# Side-chain substitutions in a nanobody designed against a STAS/SEC14 domain-containing protein

Target, a STAS/SEC14 domain-containing protein from Gammaproteobacteria: MTTTKDRRHGSYKIEVNNQTITVRFYGSWSKETSEKMCKAFMQEVTAISNKPWACIIDLTEWELGVPEAWAPIAETNRWCAKNNQVFEAVVCTMSIQKFILKALQQELPNTESEFFASESQAINWLAEKGFILS

Starting nanobody (both chains numbered sequentially): QVQLQESGGGLVQAGGSLRLSCAASGITISNKMMAWYRQTPGKQRERIAIILNTGNAYYVDSVKGRFTISRDDAKNTMYLQMNSLIPEDTAVYYCNLFFKEGGEQHKFWGRGTQVTVSS

Structure prediction before any mutation:
Amino acid sequence: MTTTKDRRHGSYKIEVNNQTITVRFYGSWSKETSEKMCKAFMQEVTAISNKPWACIIDLTEWELGVPEAWAPIAETNRWCAKNNQVFEAVVCTMSIQKFILKALQQELPNTESEFFASESQAINWLAEKGFILS
Amino acid sequence: QVQLQESGGGLVQAGGSLRLSCAASGITISNKMMAWYRQTPGKQRERIAIILNTGNAYYVDSVKGRFTISRDDAKNTMYLQMNSLIPEDTAVYYCNLFFKEGGEQHKFWGRGTQVTVSS
């Protein structure tokens, strides 16, 4: 599990469970926070990326960020698209969060994405897709 | 108009085999992600096999080693070879096609075909 606690620039948590990686966004993101998250994400996902894998993105405590924060995520998505990401479940509470994530999903041409109001709905959806948490 | 039509279901004795087909019309299946799902009464539909746009196939543990997903691009048809069938394999089997085009997700489902495995 990888975290940062810098409240002024936002923070994140990353965890891997079987073939599912969960990324939690907190606070308002700077470019630096986005870059650190993407680096930590890449370090974690490499171990599962040789088989189909799924991602849960928890935006329930995310307060957006500066526009410069999107580019590192878009670049990371381009790698994910070439490296067996099949599903993305996004948990969000605001339409602007959804709008930003849909724009970033343009880089995921082979990944099925859905939006959910809760993590339990996301988990249930992935379980139907064969991605079970233990 | 895209349509998926499953066939090959039916009644079979435990230990037997069936081959399901999913014929696509209105779209070519090459380089698209396709999957087989199954559903038993009272349960959520579950994906049991997937073939990626790269052609690589993956399975859930409950069918691994017994079922084989494949596709024939020339016939525009996906298959599920089911061997060593057990009563727990009794379900309606659905084919699924997924791809993105122009930034939009496209998901298509067949109507399903019943497989019944008797002891």
């Amino acid at each position: 599990m990888t975290t940062t606690k810098d409240r002024r620039h936002g923070s994140y948590k990353i965890e891997v469970n079987n073939q599912t990686i969960t990324v939690r966004f907190y606070g308002s993101w700077s470019k630096e926070t986005s870059e650190k998250m993407c680096k930590a994400f890449m370090q974690e996902v490499t171990a599962i990326s040789n088989k189909p894998w799924a991602c849960i993105i928890d935006l329930t405590e995310w307060e957006l960020g500066v526009p410069e924060a999107w580019a590192p995520i878009a670049e990371t998505n381009r790698w994910c698209a070439k490296n067996n990401q099949v599903f993305e479940a996004v948990v969000c509470t605001m339409s602007i969060q959804k709008f930003i994530l849909k724009a970033l999903q343009q880089e995921l041409p082979n990944t099925e994405s859905e939006f959910f109001a809760s993590e339990s709905q996301a988990i249930n959806w992935l379980a139907e897709k064969g991605f079970i948490l233990s | 108009q895209v349509q998926l039509q499953e066939s090959g279901g039916g009644l079979v004795q435990a230990g037997g085999s069936l081959r399901l087909s999913c014929a696509a019309s209105g779209i070519t299946i090459s380089n698209k992600m396709m999957a087989w799902y199954r559903q038993t009464p009272g349960k959520q539909r579950e994906r049991i096999a997937i073939i990626l746009n790269t052609g690589n196939a993956y399975y859930v543990d409950s069918v691994k080693g017994r079922f084989t997903i494949s596709r024939d691009d020339a016939k525009n048809t996906m298959y599920l070879q089911m061997n060593s069938l057990i009563p727990e394999d009794t379900a309606v089997y659905y084919c699924n096609l997924f791809f993105k085009e122009g930034g939009e997700q496209h998901k298509f489902w067949g109507r399903g075909t019943q497989v019944t495995v008797s002891s």

All structures and binding outcomes here are predictions, with no experimental measurements behind them.

1. The Tyr58→Phe mutant was predicted to associate with the target as readily as the parent sequence (the best design so far, here the starting nanobody). In CDR2, either ring lay against the target's Lys51 and Pro52, suggesting that the hydroxyl contributed little. Elsewhere, binder Tyr37 lost its hydrogen bond to target Lys129, and binder Lys64 approached the like-charged Lys51. The substitution was not kept.

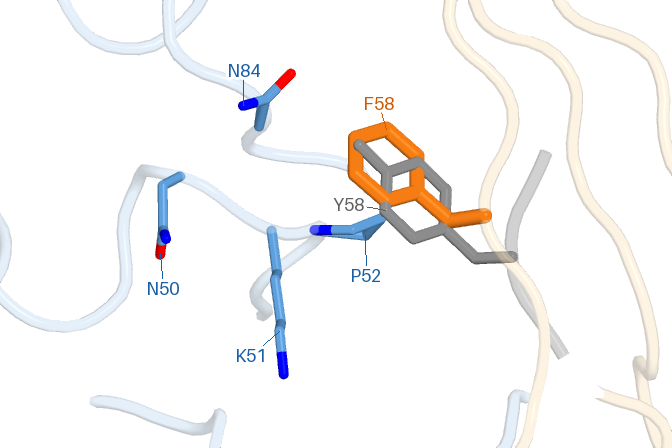
Tyr58→Phe beside target Asn50, Lys51, Pro52 and Asn84, with the old side chain gray, the new one orange and target residues blue. Dashes in these pictures mark polar contacts in a single prediction; some don't hold up in repeat predictions, and the text doesn't count them.

2. Met33→Arg, in CDR1, gave a tighter predicted binder than the parent sequence. Methionine had simply rested on target Val86. Arginine hydrogen-bonded to the target backbone at Val86 and Asn110, lay against Phe87 and formed a salt bridge with Glu112. Backbone carbonyls and a nearby carboxylate suit a guanidinium group, which probably explained the gain. This mutant became the parent sequence.

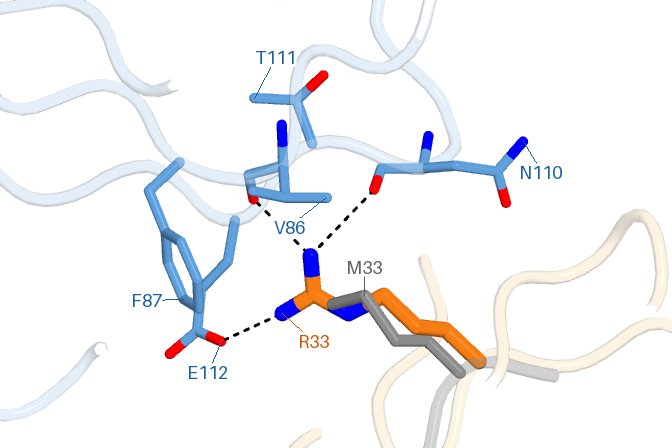
Met33→Arg with target Val86, Phe87, Asn110, Thr111 and Glu112.

3. Relative to the parent sequence, Phe98→Asp appeared in the model to strongly disfavor complex formation. This CDR3 ring had covered target Asn110, Thr111 and Glu112. The mutant could not be placed reliably on the target, so its contacts were unknown. Losing a broad nonpolar face and bringing a negative charge toward Glu112 were both plausible causes. Phe98 was retained.

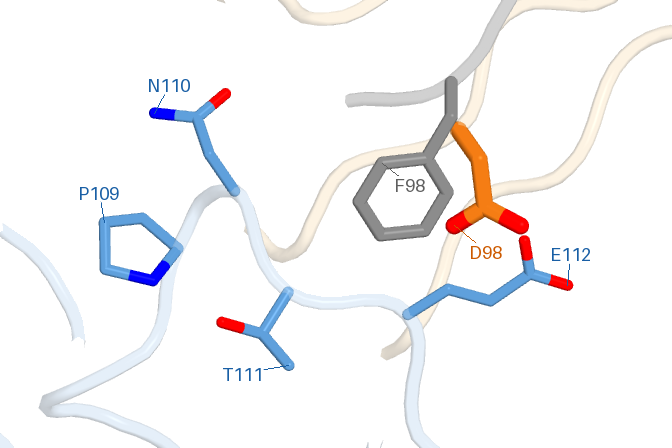
Phe98→Asp with target Pro109, Asn110, Thr111 and Glu112.

4. With Arg33→Trp, computed affinity fell far below that of the parent sequence. The indole touched target Asn84, Val86 and Asn110, but replaced neither the backbone hydrogen bonds nor the salt bridge to Glu112. Binder Lys107 also lost its salt bridge to target Glu114. Taken with the methionine result, this suggested that the site rewarded charge and hydrogen bonding over nonpolar bulk. Arg33 stayed.

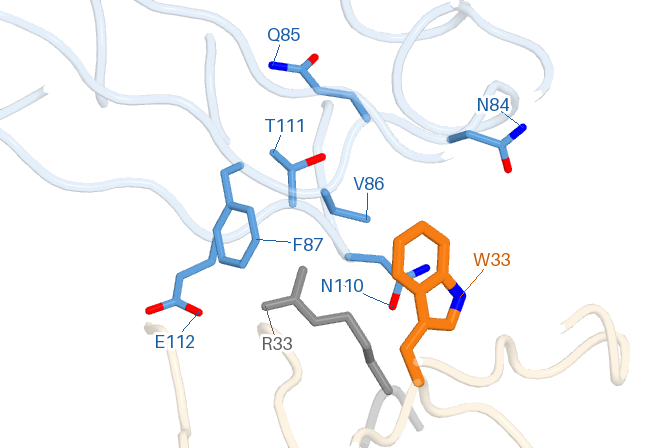
Arg33→Trp with target Asn84 to Phe87 and Asn110 to Glu112.

5. The Tyr58→Arg mutant was expected to associate far less readily than the parent sequence. Arginine kept contact with target Pro52 but left Lys51, reaching instead to Phe131 and the backbone of Gly130. Binder Ile50 and Leu52 gained contacts, while Asn53 and Lys107 lost their packing on target Asn110 and Glu112, respectively. A cation was probably a poor replacement for a ring lying beside a lysine. The substitution was discarded.

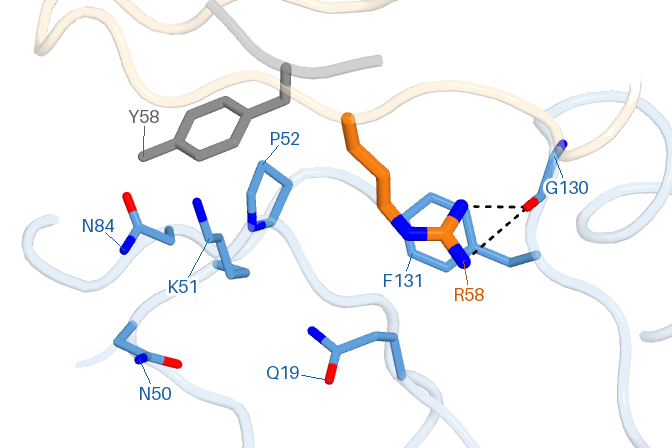
Tyr58→Arg with target residues including Lys51, Pro52, Gly130 and Phe131.

6. Tyr58→Phe, now made with Arg33 present, yielded a binder modelled as tighter than the parent sequence. The ring kept target Lys51 and Pro52 and also reached Asn84, which binder Leu52 now touched and binder Asn56 hydrogen-bonded. Arg33 shifted its packing from target Phe87 to Asn110, and binder Lys107 lost its salt bridge to Glu114. Removing the hydroxyl may have let CDR2 settle against Asn84. Since the same substitution had earlier been neutral, its value seemed to depend on the surrounding sequence. It was carried forward.

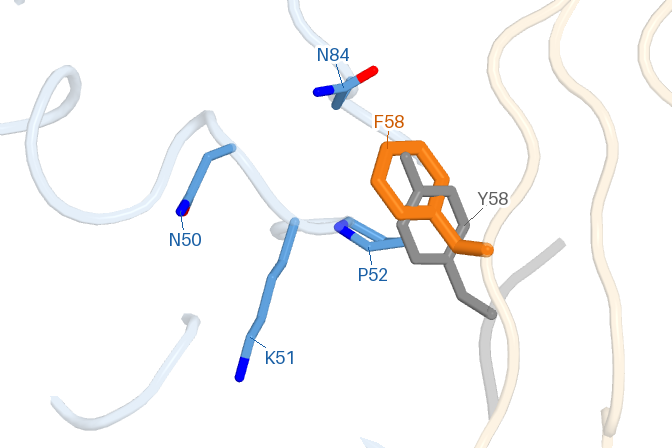
Tyr58→Phe with target Asn50, Lys51, Pro52 and Asn84.

7. Leu52→Tyr, in CDR2, was predicted to make complex formation much less favorable than for the parent sequence. Leucine had lain against target Asn84; tyrosine kept that contact, added Asn110 and hydrogen-bonded to the backbone of Gln85. However, binder Asn53 lost its packing on Asn110, and binder Asn56 and Lys100 lost hydrogen bonds to the target. The larger ring may have made its own contacts at its neighbors' expense. Leu52 was kept.

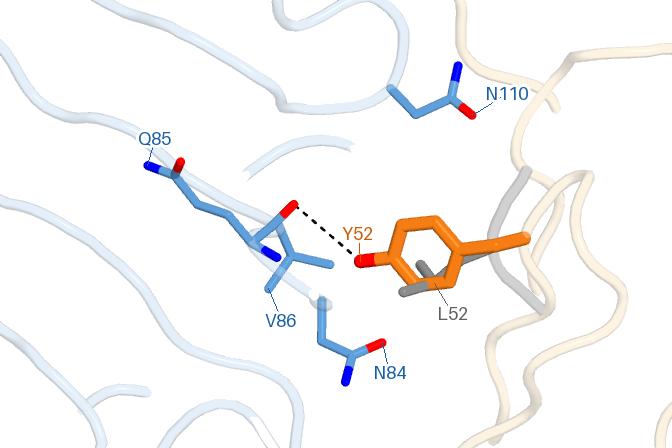
Leu52→Tyr with target Asn84, Gln85, Val86 and Asn110.

8. In silico, the affinity of the Gly102→Asp mutant was on par with that of the parent sequence. Neither residue at this CDR3 position made lasting contact with the target, so the added charge presumably faced solvent. The parent sequence remained unchanged.

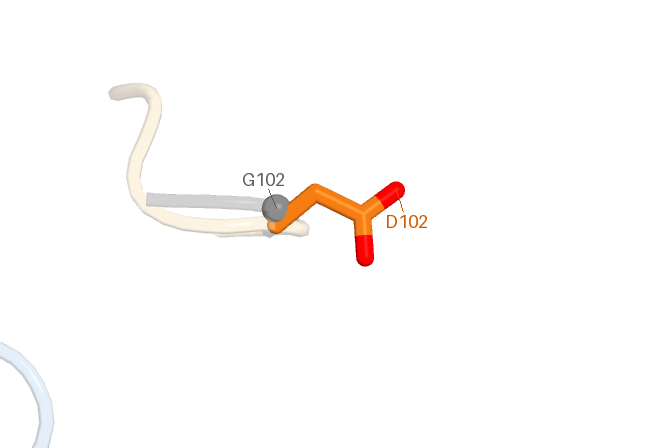
Gly102→Asp, with no target residue close enough to be drawn.

9. The double mutant Asn53→Phe and Phe58→Ile was predicted to associate much less readily than the parent sequence. In CDR2, Phe53 kept contact with target Asn110 and added Ala81, whereas Ile58 held only Pro52, giving up Lys51 and Asn84. Binder Lys100 also lost its hydrogen bond to the backbone of target Gln105. This mutant alone could not apportion the loss between the substitutions, and neither was kept.

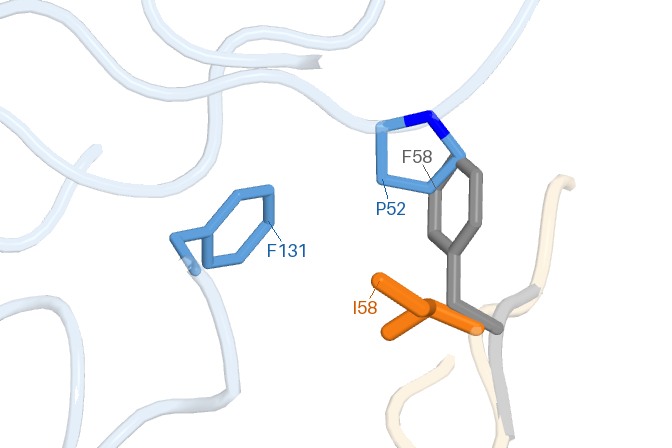
Phe58→Ile with target Pro52 and Phe131, the old binder laid onto the new pose.

10. Phe58→Ile by itself produced a far looser predicted binder than the parent sequence. Isoleucine touched target Pro52 and Asn84 but not Lys51. Hydrophobicity was apparently insufficient: a flat ring can lie along both a proline and the aliphatic stem of a lysine, as a short, branched side chain cannot easily do. This substitution could have accounted for the preceding loss, leaving the effect of Asn53→Phe unresolved. Phe58 stayed.

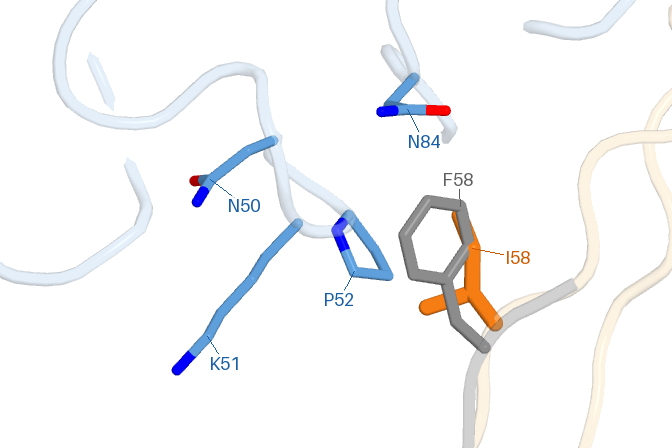
Phe58→Ile with target Asn50, Lys51, Pro52 and Asn84.

11. Together, Ile29→Leu and Thr54→Ser seemed in the model to favor complex formation relative to the parent sequence. Position 29, in CDR1, had no persistent target contact before or after. In CDR2, Thr54 had grazed target Ala81 and Lys82, while serine made no lasting contact. Binder Asn56 lost its hydrogen bond to target Asn84, and binder Gln105 its packing on Glu112. The contacts did not explain the gain, and neither substitution could be credited alone. Both entered the parent sequence.

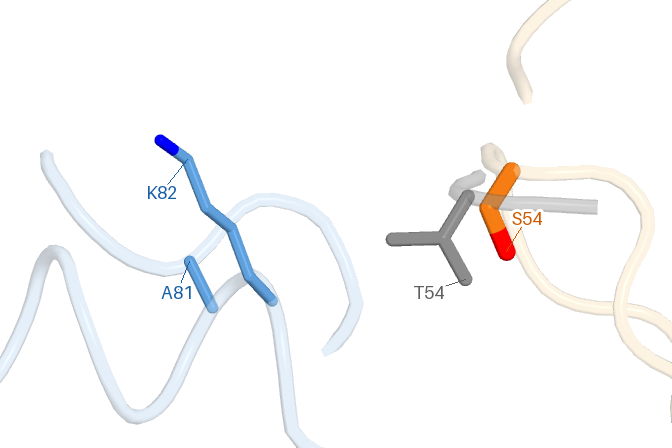
Thr54→Ser with target Ala81 and Lys82.

12. Computed affinity declined steeply from that of the parent sequence with Leu52→Pro. Leucine by now bridged target Asn84 and Asn110, whereas proline only brushed Asn110. The adjacent binder Asn53 lost a backbone hydrogen bond to Asn110, perhaps because proline constrained the loop. With tyrosine also disfavored, the site appeared to suit a flexible aliphatic side chain of moderate size. Leu52 was retained.

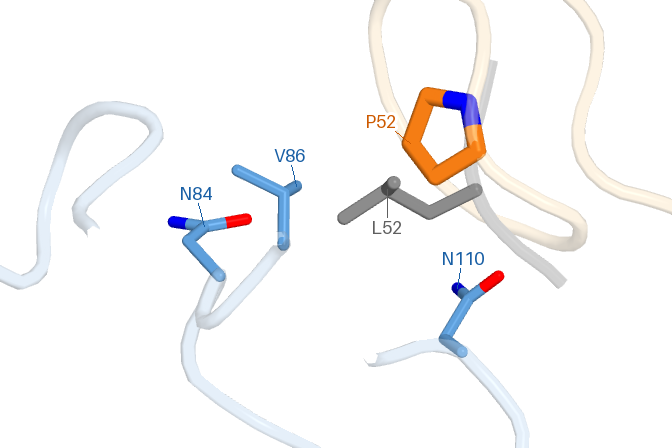
Leu52→Pro with target Asn84, Val86 and Asn110.

13. The Asn56→Tyr mutant was modelled as associating far less readily than the parent sequence. This CDR2 asparagine had only skimmed target Asn84, and tyrosine found no stable partner, so direct contacts hardly explained the size of the loss. The effect may have been indirect, since binder Arg33 lost its packing on target Asn110 and binder Asn53 its backbone hydrogen bond there. The substitution was dropped.

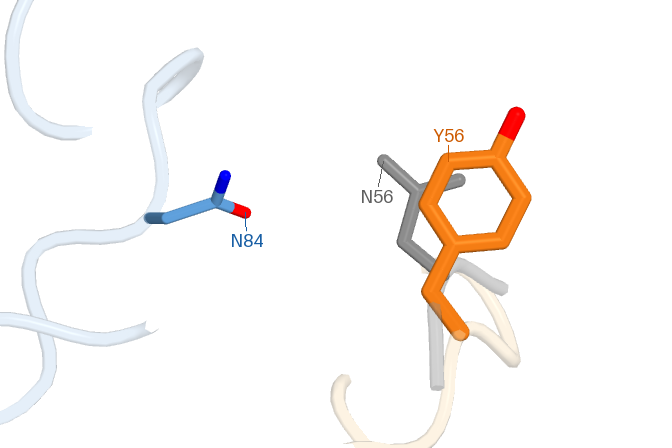
Asn56→Tyr with target Asn84.

14. Lys100→Arg with Gln105→Asn, both in the binder's CDR3, gave a much looser predicted binder than the parent sequence. Lysine had hydrogen-bonded to the target backbone at Gln105, Leu108 and Thr111. Arginine gave up that arrangement, engaging the side chain of target Gln105 and the backbone of Pro109. Binder Asn105 preserved the glutamine's hydrogen bond to the backbone of target Ser113 and added contacts with Glu112 and Glu114, but binder Asn53 lost its backbone bond to Asn110. The new contacts apparently did not compensate, although neither substitution was tested alone. Neither was kept.

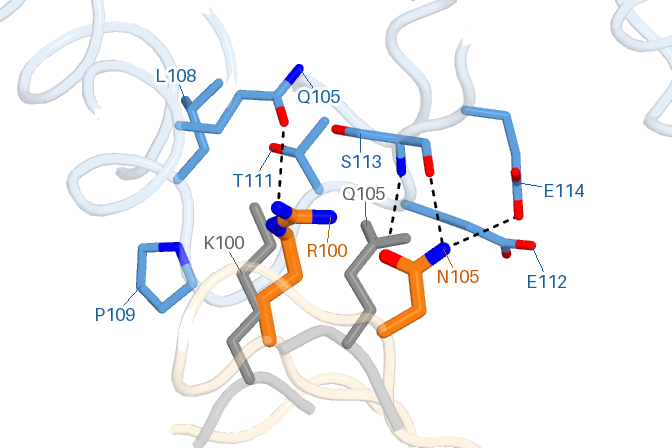
Binder Lys100→Arg and Gln105→Asn with target Gln105, Leu108, Pro109 and Thr111 to Glu114.

15. Relative to the parent sequence, Phe98→Gly was expected to disfavor complex formation markedly. Where the ring had covered target Asn110 to Glu112, glycine scarcely reached Asn110. Binder Arg33, Leu52 and Asn53 all lost contacts with that residue, although binder Lys100 gained some nearby. Because glycine added no charge, loss of the ring seemed sufficient to do harm, and may have underlain the aspartate result too. Phe98 stayed.

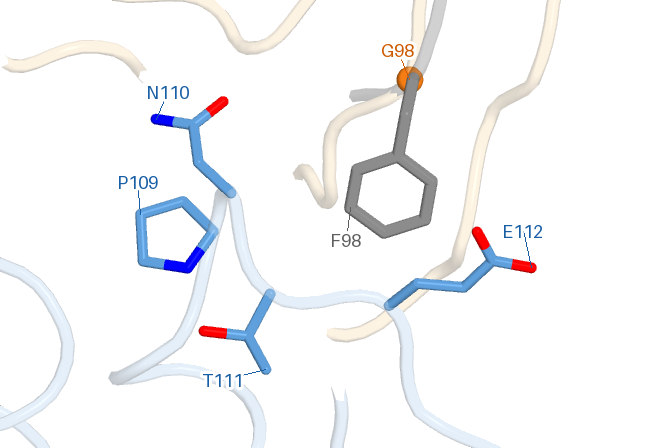
Phe98→Gly with target Pro109, Asn110, Thr111 and Glu112.

16. In silico, the Lys100→Thr mutant's affinity dropped well below that of the parent sequence. Threonine touched target Pro109 and hydrogen-bonded to its backbone, but the lysine's bonds to the backbone of target Gln105, Leu108 and Thr111 were gone. Binder Arg33, Leu52 and Asn53 again lost contacts with Asn110. A long side chain ending in a compact ammonium group probably fitted this cluster of carbonyls in a way that neither threonine nor arginine reproduced. Lys100 was retained.

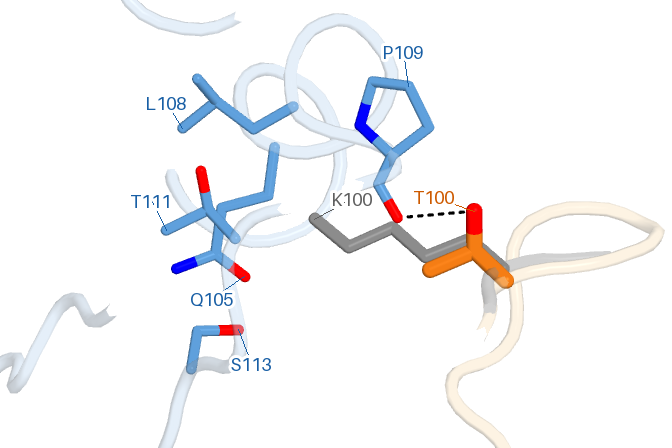
Lys100→Thr with target Gln105, Leu108, Pro109, Thr111 and Ser113.

The best design overall was the one reached with mutant 11, carrying Ile29→Leu, Met33→Arg, Thr54→Ser and Tyr58→Phe. It had a confidently modelled interface and was predicted to bind far better than the starting nanobody.

Final sequence: QVQLQESGGGLVQAGGSLRLSCAASGITLSNKRMAWYRQTPGKQRERIAIILNSGNAFYVDSVKGRFTISRDDAKNTMYLQMNSLIPEDTAVYYCNLFFKEGGEQHKFWGRGTQVTVSS

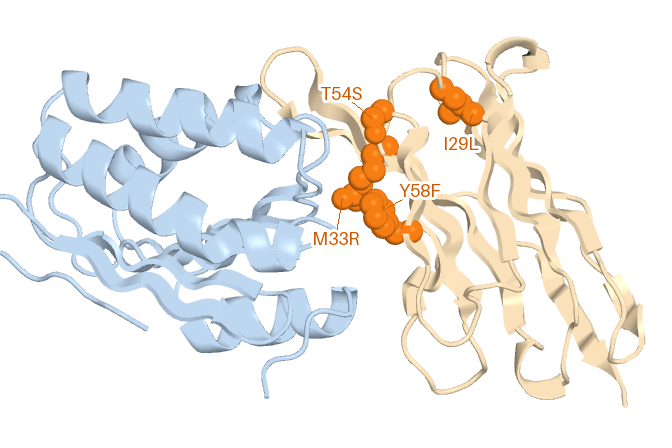
The final complex, with the target pale blue, the binder pale orange and the side chains that differ from the start as orange spheres.

The predictions favored a binder centered on the target's loop and strand from Leu108 to Glu114. This stretch was best served by arginine at binder position 33, pairing with Glu112 and backbone carbonyls; phenylalanine at 98, covering Asn110 to Glu112; and lysine at 100, bonding to the target backbone. In CDR2, the preference was for leucine at 52, between target Asn84 and Asn110, and an aromatic ring at 58, preferably phenylalanine, across Lys51, Pro52 and Asn84. Binder Asn53, Gln105, Lys107 and framework Arg47 supplied polar contacts to target Asn110, Ser113, Glu112 and Glu114, and Lys129, respectively, though none was varied alone.

The predictions argued against nonpolar bulk at binder position 33, small or acidic residues at 98, a short side chain at 100, tyrosine or proline at 52, tyrosine at 56, and arginine or isoleucine at 58. Above all, they disfavored substitutions that gained local contacts while loosening the binder's hold on target Asn110.